A tryptophan on a helix of the target, an ABC transporter, marked a binding site where nonpolar side chains lay among arginines and acidic residues.

Target sequence: MNYVAKQIKIGFSGVQVLHGVDFSVKPGEIHALLGHNGAGKSTLLKILAGVNMPDNGELMIGATPVRLASPRDALSHGIACVYQELRLIPGMSVWQNLFLGRERRKRNGFTDDVSMIAHTEKVLSDYHLDFSATDLVRDLSHPDKQMLEVVSNLDRDARFLFLDEPTTALEGAQADALLQAVQRIAREKQIGVVLVSHKLDEVLGVCDEATVMCGGRVIYNEGKKR

Starting minibinder, 88 residues: MEYTQELLDKMIEVAKQDELVKEFFETGSIKDDEDSKYEPIFYPNGQITLRVSLPEGDPEEALYITFDEDFNIIEMASRTEEGVKEYR

The predicted pose of the binder on its target:
Amino acid sequence: MNYVAKQIKIGFSGVQVLHGVDFSVKPGEIHALLGHNGAGKSTLLKILAGVNMPDNGELMIGATPVRLASPRDALSHGIACVYQELRLIPGMSVWQNLFLGRERRKRNGFTDDVSMIAHTEKVLSDYHLDFSATDLVRDLSHPDKQMLEVVSNLDRDARFLFLDEPTTALEGAQADALLQAVQRIAREKQIGVVLVSHKLDEVLGVCDEATVMCGGRVIYNEGKKR
Amino acid sequence: MEYTQELLDKMIEVAKQDELVKEFFETGSIKDDEDSKYEPIFYPNGQITLRVSLPEGDPEEALYITFDEDFNIIEMASRTEEGVKEYR
Repeated sequence: MNYVAKQIKIGFSGVQVLHGVDFSVKPGEIHALLGHNGAGKSTLLKILAGVNMPDNGELMIGATPVRLASPRDALSHGIACVYQELRLIPGMSVWQNLFLGRERRKRNGFTDDVSMIAHTEKVLSDYHLDFSATDLVRDLSHPDKQMLEVVSNLDRDARFLFLDEPTTALEGAQADALLQAVQRIAREKQIGVVLVSHKLDEVLGVCDEATVMCGGRVIYNEGKKR
Repeated sequence: MEYTQELLDKMIEVAKQDELVKEFFETGSIKDDEDSKYEPIFYPNGQITLRVSLPEGDPEEALYITFDEDFNIIEMASRTEEGVKEYR
């Protein structure tokens, strides 16, 4: 079951931005999507994540065409994005953030905090995260916040995960640790991971495939015979 | 259900009168209109959080307003496509 984009075209106000882009990622693969700013990466990411609809082309999961009207629609198909600006609520705990929009409730209408805390501790343990379900998110390090958002999407059944510039704010060792953790998750859980980056050297050590964009076109695609 | 609805109505009334909430509704992607979804979250410790979202929108894209036991707003945060913003 691959996530495939075929001949994606999109323009804005009469200006063509993507000129027929092919892209794919498969379960367990770490795929680098590379290019300098202005190459069209952000535009392609928005289409793949359900933020924008393409003018032309197709999106497919396996053999099934999909039309993504929103990020929620994308997640219902197992597609999620962790953006450079994180979407965690700093004043809430780790477990509250994990369960936003899906809080477990008792018959009396109050939340089942014990159950949600226990589930969150299991998730953190399963993914080898060193912080606690009851920690405030504002007190987490930036890499820990990023990992929390990653595992939150996985706990919501994401199977394809796009990380938008995940290492830009990180020091070298922190960046390496994040990327290695993501690599282990992709392998162990068979998650298709796309690293959207402008830093070639940083991602080459962890990725299986690379796609380079320039001027709204794919100009290089390692490991593919097209 | 009736008791819960009365509490929800009170929380909505308090939220709509708050100056920061009003500013958010004027400038944000989530509006104060008849179609907005208001959901209470009642925690056993007495904390109450009101989630305001669009009915057709992403439920994870929402305004979160936290009240103390006396219905004073003590925390407010938005989670939208532009990111998270705190208003404390």

All structures and outcomes here come from computed predictions of the interface, with no affinity measured. The binder's first strand initially lay against target Trp95 and the loop bearing Phe110 and Thr111, while later strands covered the target loop from Arg87 to Met92. Each mutant was made from, and compared with, the best binder so far, called the template.

The first mutant changed phenylalanine 42 to asparagine, arginine 79 to glutamate and glutamate 82 to tyrosine. Phe42 had rested on target Phe110 and paired backbones with Thr111, Arg79 had hydrogen-bonded to the backbone of target Arg87, and Glu82 had grazed target Glu85. The mutant scored far below the template. No reliable pose emerged, so lost aromatic packing was only one possible cause.

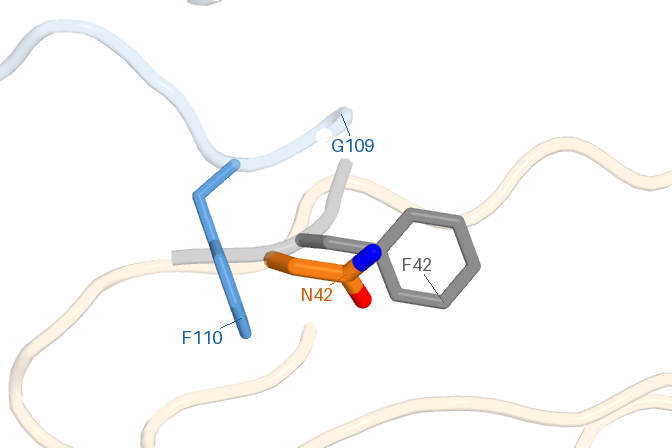
Phenylalanine 42 to asparagine near target Gly109 and Phe110, with the old side chain gray, the new one orange and the target blue. The close-ups each come from a single predicted structure, whose polar contacts are dashed; the description keeps to bonds found in a majority of the models.

Next came glutamate 60 to aspartate, glutamate 86 to glutamine and arginine 88 to asparagine. Of these, only Glu86, on the fifth strand, had been firmly engaged, meeting target Pro90, Gly91 and Arg138. This mutant came out behind in the prediction. Gln86 kept the Pro90 contact but lost the Gly91 hydrogen bond and the Arg138 salt bridge, which may have outweighed a new bridge from Asp60 to target Arg156.

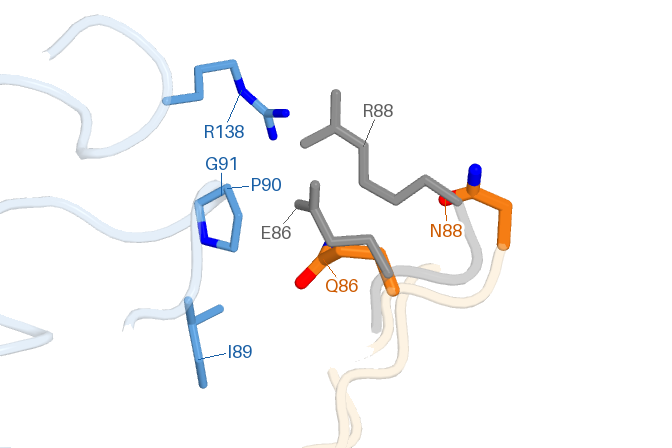
Glutamate 86 to glutamine and arginine 88 to asparagine, with target Pro90, Gly91 and Arg138.

Arginine 51 to methionine was combined with aspartate 58 to tyrosine and glutamate 82 to alanine. Arg51, on the second strand, had formed a salt bridge with target Glu103, while the two loop residues had only brushed the target. By the model, binding became less likely. Neutral Met51 found no steady partner and Tyr58 scarcely reached target Arg72, making the missing charge pair a plausible cause.

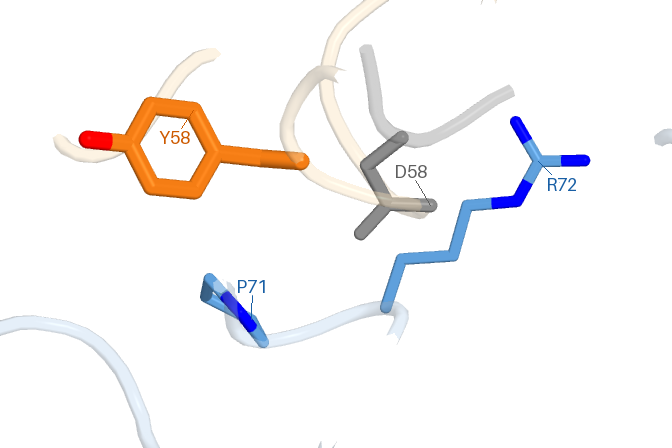
Aspartate 58 to tyrosine beside target Pro71 and Arg72.

Asparagine 45 to lysine altered a loop position with no lasting target contact. The mutant scored about level with the template and was not kept. Lysine also stayed clear of the target, probably leaving its charge little to act on.

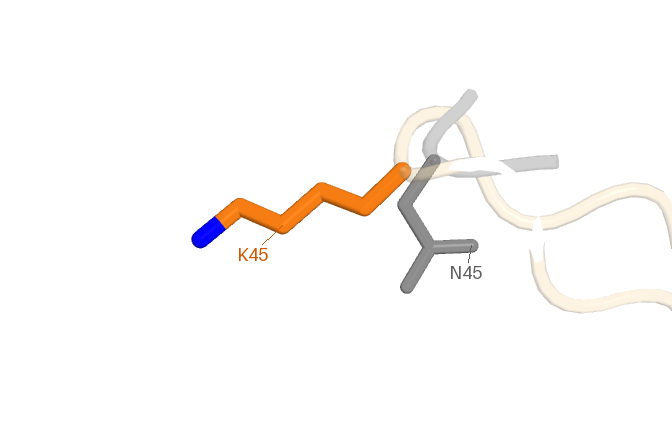
Asparagine 45 to lysine, with no target residue near enough to draw.

Proline 59 to tyrosine replaced a loop residue that had leaned on target Arg72. It scored above the starting design and became the template. Tyr59 lay against target Leu100, Gly101 and Arg156 and hydrogen-bonded to the last, suggesting that a large ring with a polar tip reached surface that proline could not.

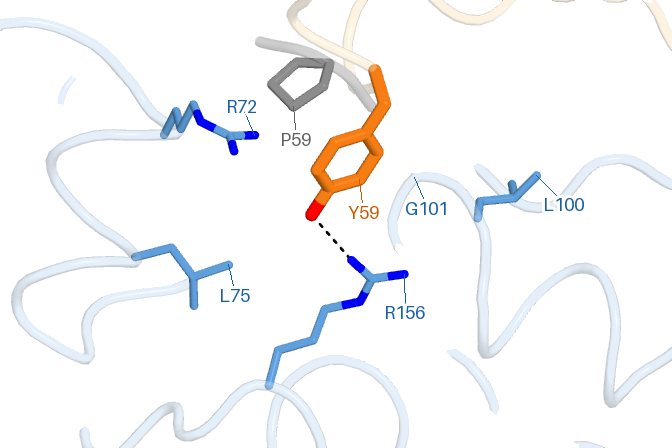
Proline 59 to tyrosine among target Arg72, Leu100, Gly101 and Arg156.

The next mutant carried methionine 1 to glutamate, tyrosine 43 to leucine and tyrosine 64 to serine. Met1 had touched target Asn108, Tyr43 had covered target Trp95, Gln96 and Thr111, and Tyr64 had sat on target Ile89, Met92 and Leu100. The prediction put it far behind. It could not be placed with confidence, perhaps because two rings had been stripped from the binder's sheet at once.

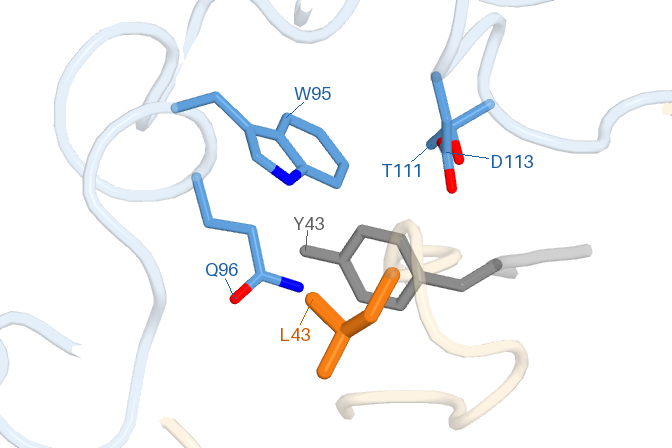
Tyrosine 43 to leucine, overlaid on the earlier pose, near target Trp95, Gln96 and Thr111.

Proline 44 to tyrosine came with glutamate 61 to aspartate and glutamate 81 to tyrosine. Pro44, on the first strand, had touched target Asp113, Glu61 had lacked a steady partner, and the Glu81 backbone had bonded to target Arg87. The mutant came out ahead, and all three swaps were carried forward. Tyr44 spread over target Trp95, Asp113 and Ile117, while Tyr81 added packing against target Pro71 and Arg87. Binder Phe42 also moved from target Phe110 to Met92, Trp95 and Gln96, so fuller burial of the tryptophan's surroundings may have helped.

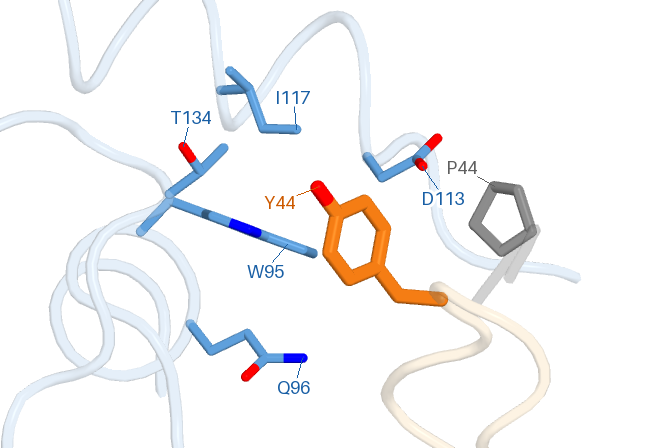
Proline 44 to tyrosine near target Trp95, Asp113 and Ile117, with the old binder overlaid on the new pose.

Tyrosine 44 to proline then reversed one swap, removing the ring from target Trp95, Asp113 and Ile117. The reversal scored below the template. Pro44 reached only Asp113, and binder Phe42 returned to target Phe110. This isolated a contribution from Tyr44, which apparently both supplied packing and influenced where Phe42 settled.

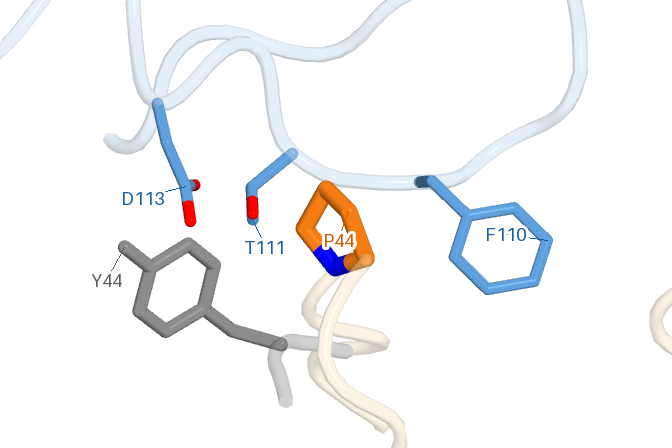
Tyrosine 44 to proline near target Phe110, Thr111 and Asp113, with the old binder overlaid on the new pose.

Glutamate 2 to aspartate, glutamate 75 to lysine and valine 84 to tryptophan followed. Glu2 had skimmed target Phe110, Glu75 had paired with target Arg138, and Val84 had nestled against target Arg87 and Ile89. The model rated this mutant less likely to bind. Lys75 traded the salt bridge for a bond to the target Gly91 backbone, and Trp84 left target Ile89 for Pro90 and the Leu88 backbone. Either a positive charge near Arg138 or excess bulk could have been responsible.

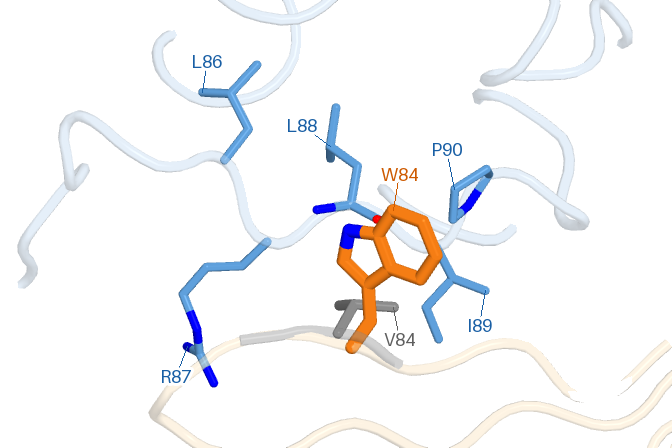
Valine 84 to tryptophan along target Leu86 to Pro90.

Another mutant joined glutamate 2 to aspartate with tyrosine 44 to asparagine and tyrosine 64 to leucine. Glu2 had been marginal, whereas the tyrosines had covered the target patches around Trp95 and Met92, respectively. It fell behind the template. In a shifted pose, Asn44 made backbone hydrogen bonds to target Thr111 and Asp113 but missed Trp95 and Ile117, and Leu64 lost target Met92. The new polar contacts seemingly did not repay the lost packing.

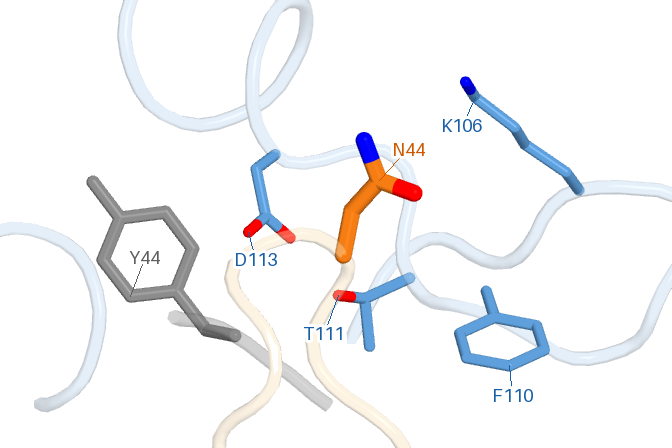
Tyrosine 44 to asparagine near target Thr111 and Asp113, with the old binder overlaid on the new pose.

Tyrosine 81 to isoleucine changed a loop residue that had lain against target Pro71 and Arg87. The prediction was essentially unchanged, and Tyr81 stayed. Ile81 made only glancing contact with Arg87, implying that the ring had contributed little.

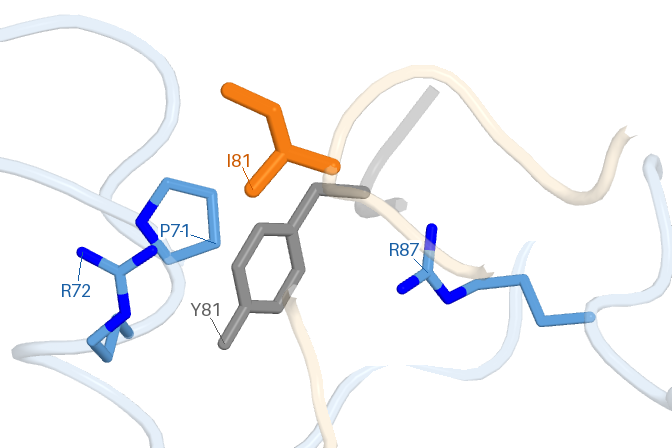
Tyrosine 81 to isoleucine beside target Pro71, Arg72 and Arg87.

Tyrosine 3 to phenylalanine, proline 40 to leucine and methionine 76 to phenylalanine were tried together. Tyr3 had rested on target Gly109 and Phe110, the Pro40 backbone had bonded to target Arg105, and Met76 had made no stable contact. This mutant was far less likely to bind, by the model. Phe3 and Leu40 hardly reached the target, and binder Phe42 withdrew from target Trp95 to Phe110. The first strand may have been unseated, though no single swap could be blamed.

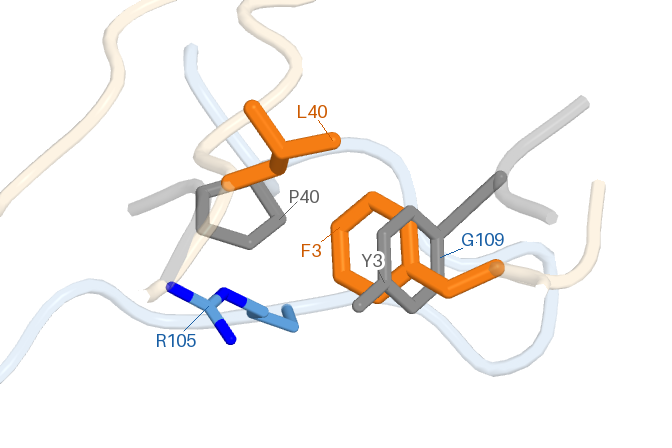
Tyrosine 3 to phenylalanine and proline 40 to leucine near target Arg105 and Gly109, with the old binder overlaid on the new pose.

Glutamine 47 to glutamate, leucine 54 to asparagine and glutamate 75 to alanine came next. Only Glu75 had held a steady partner, target Arg138. The mutant scored above the template and replaced it. That salt bridge disappeared and Glu47 stayed unengaged, but Asn54 gained a backbone hydrogen bond to target Arg72. Binder Asp58 now met target Ser70 and Arg72, while binder Tyr59 left its earlier partners for target Pro71. Reseating of this loop plausibly explained the gain, although the swaps were not separated.

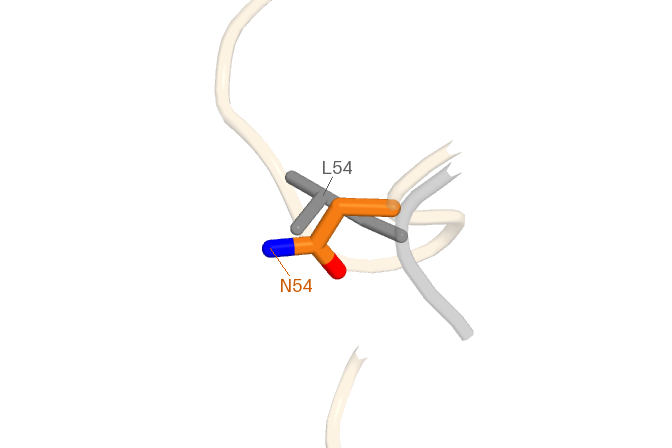
Leucine 54 to asparagine, with no target residue near enough to draw.

Isoleucine 41 to valine accompanied proline 55 to tyrosine and aspartate 58 to glutamate. Ile41 had contacted target Glu103 and Thr111, and both loop residues had made backbone bonds to target Arg72. The combination came out behind. Val41 kept only Glu103, Tyr55 and Glu58 disengaged, and binder Asn54, Gly57 and Tyr59 lost their Arg72 bonds too. The loop's shape may have depended on rigid proline or short aspartate.

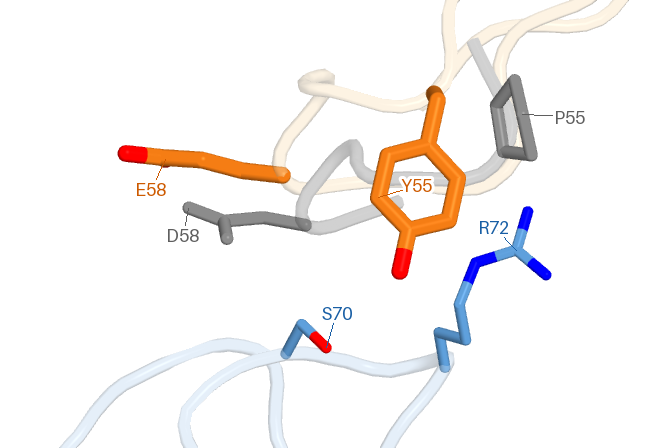
Aspartate 58 to glutamate and proline 55 to tyrosine beside target Ser70 and Arg72.

Tyrosine 44 to tryptophan was combined with glutamate 60 to aspartate and glycine 83 to alanine. Tyr44 had covered target Trp95, Asp113 and Ile117, Glu60 had touched target Leu75, and Gly83 had grazed target Arg87. The result scored far below the template. Trp44 kept the same partners, but the pose shifted, Asp60 formed a salt bridge with target Arg87, and binder Asn54 and Asp58 released target Arg72. The cost may therefore have arisen in the loop.

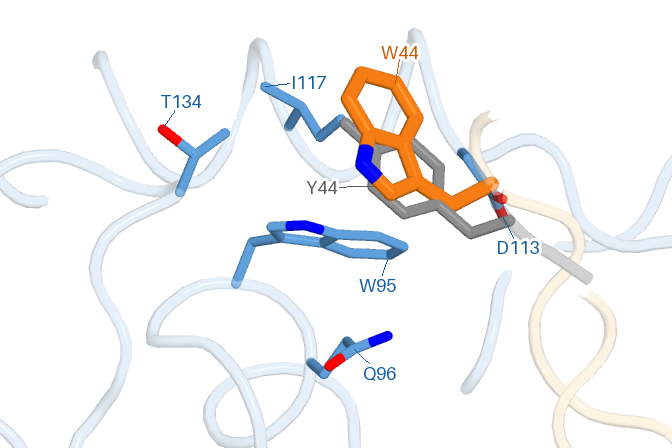
Tyrosine 44 to tryptophan against target Trp95, Asp113 and Ile117.

Methionine 1 to phenylalanine changed a terminal residue that had only brushed target Phe110. Predicted binding became less likely. Phe1 settled against Phe110, but binder Asn54 lost target Arg72 and binder Glu60 lost target Leu75, suggesting that a local gain was paid for elsewhere.

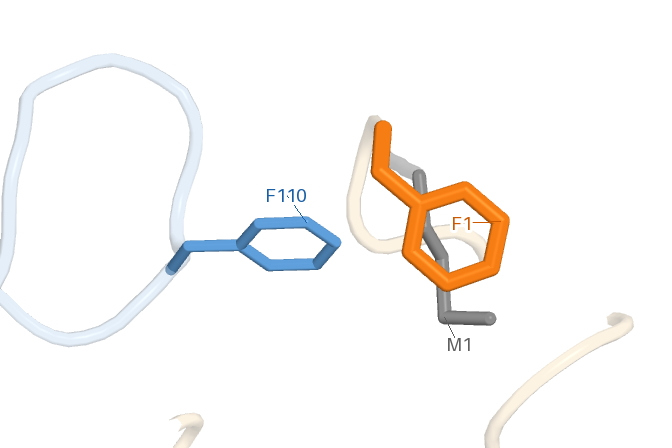
Methionine 1 to phenylalanine beside target Phe110.

Phenylalanine 42 to valine shortened a side chain surrounded by target Met92, Trp95, Gln96, Leu100, Glu103 and Met116. This mutant scored below the template. Val42 sat instead by target Phe110 and Thr111, and binder Tyr44 lost target Trp95 and Ile117. Valine was probably too small to fill this largely nonpolar pocket.

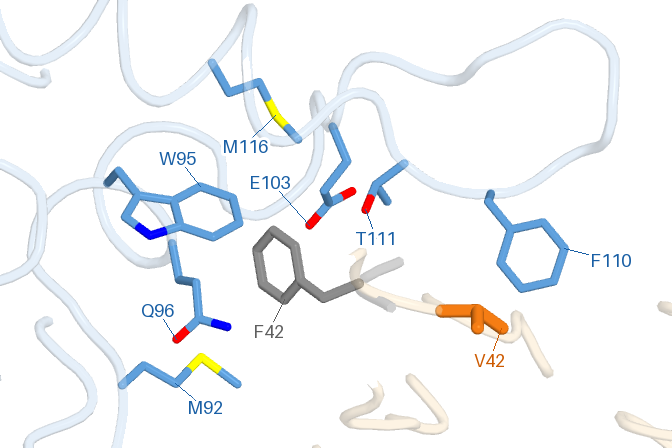
Phenylalanine 42 to valine among target Met92, Trp95, Phe110 and Met116.

The best design was the template produced by the swaps at positions 47, 54 and 75, which retained Tyr44, Tyr59, Asp61 and Tyr81 from earlier mutants. It scored far above the start, with a confidently predicted interface.

Final sequence: MEYTQELLDKMIEVAKQDELVKEFFETGSIKDDEDSKYEPIFYYNGEITLRVSNPEGDYEDALYITFDEDFNIIAMASRTYEGVKEYR

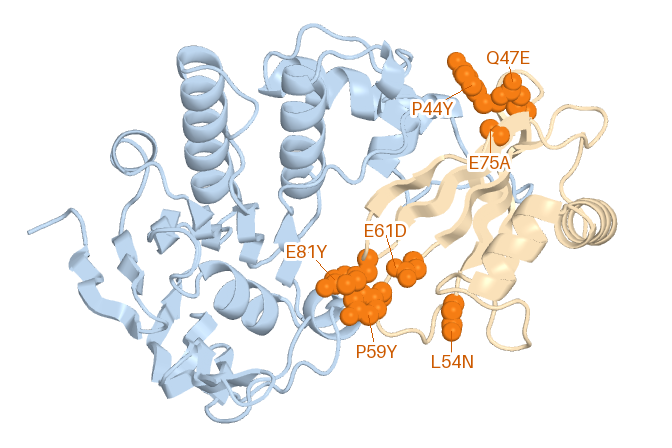
The final complex, with the target pale blue, the binder pale orange and side chains that differ from the start as orange spheres.

The predictions favored an aromatic pair on the binder's first strand, with phenylalanine at 42 in the pocket beside target Trp95 and tyrosine at 44 across Trp95 and Ile117. Single swaps supported both, as well as tyrosine over proline at 59. Combined swaps gave less direct support to a loop with Asn54, Pro55, Asp58 and Glu60 that offered backbone hydrogen bonds to target Arg72. They also pointed to keeping Tyr64 and compact Val84 around target Ile89, Tyr3 and Pro40 along the target's Phe110 loop, and the salt bridges from binder Arg51 to target Glu103 and binder Glu86 to target Arg138.

Binder positions 45 and 81 tolerated the swaps tried, and the salt bridge from position 75 appeared dispensable. The predictions disfavored small side chains at 42 and 44, mutants that neutralized 51 or 86, and changes that gained a local contact while loosening the binder's loop from target Arg72.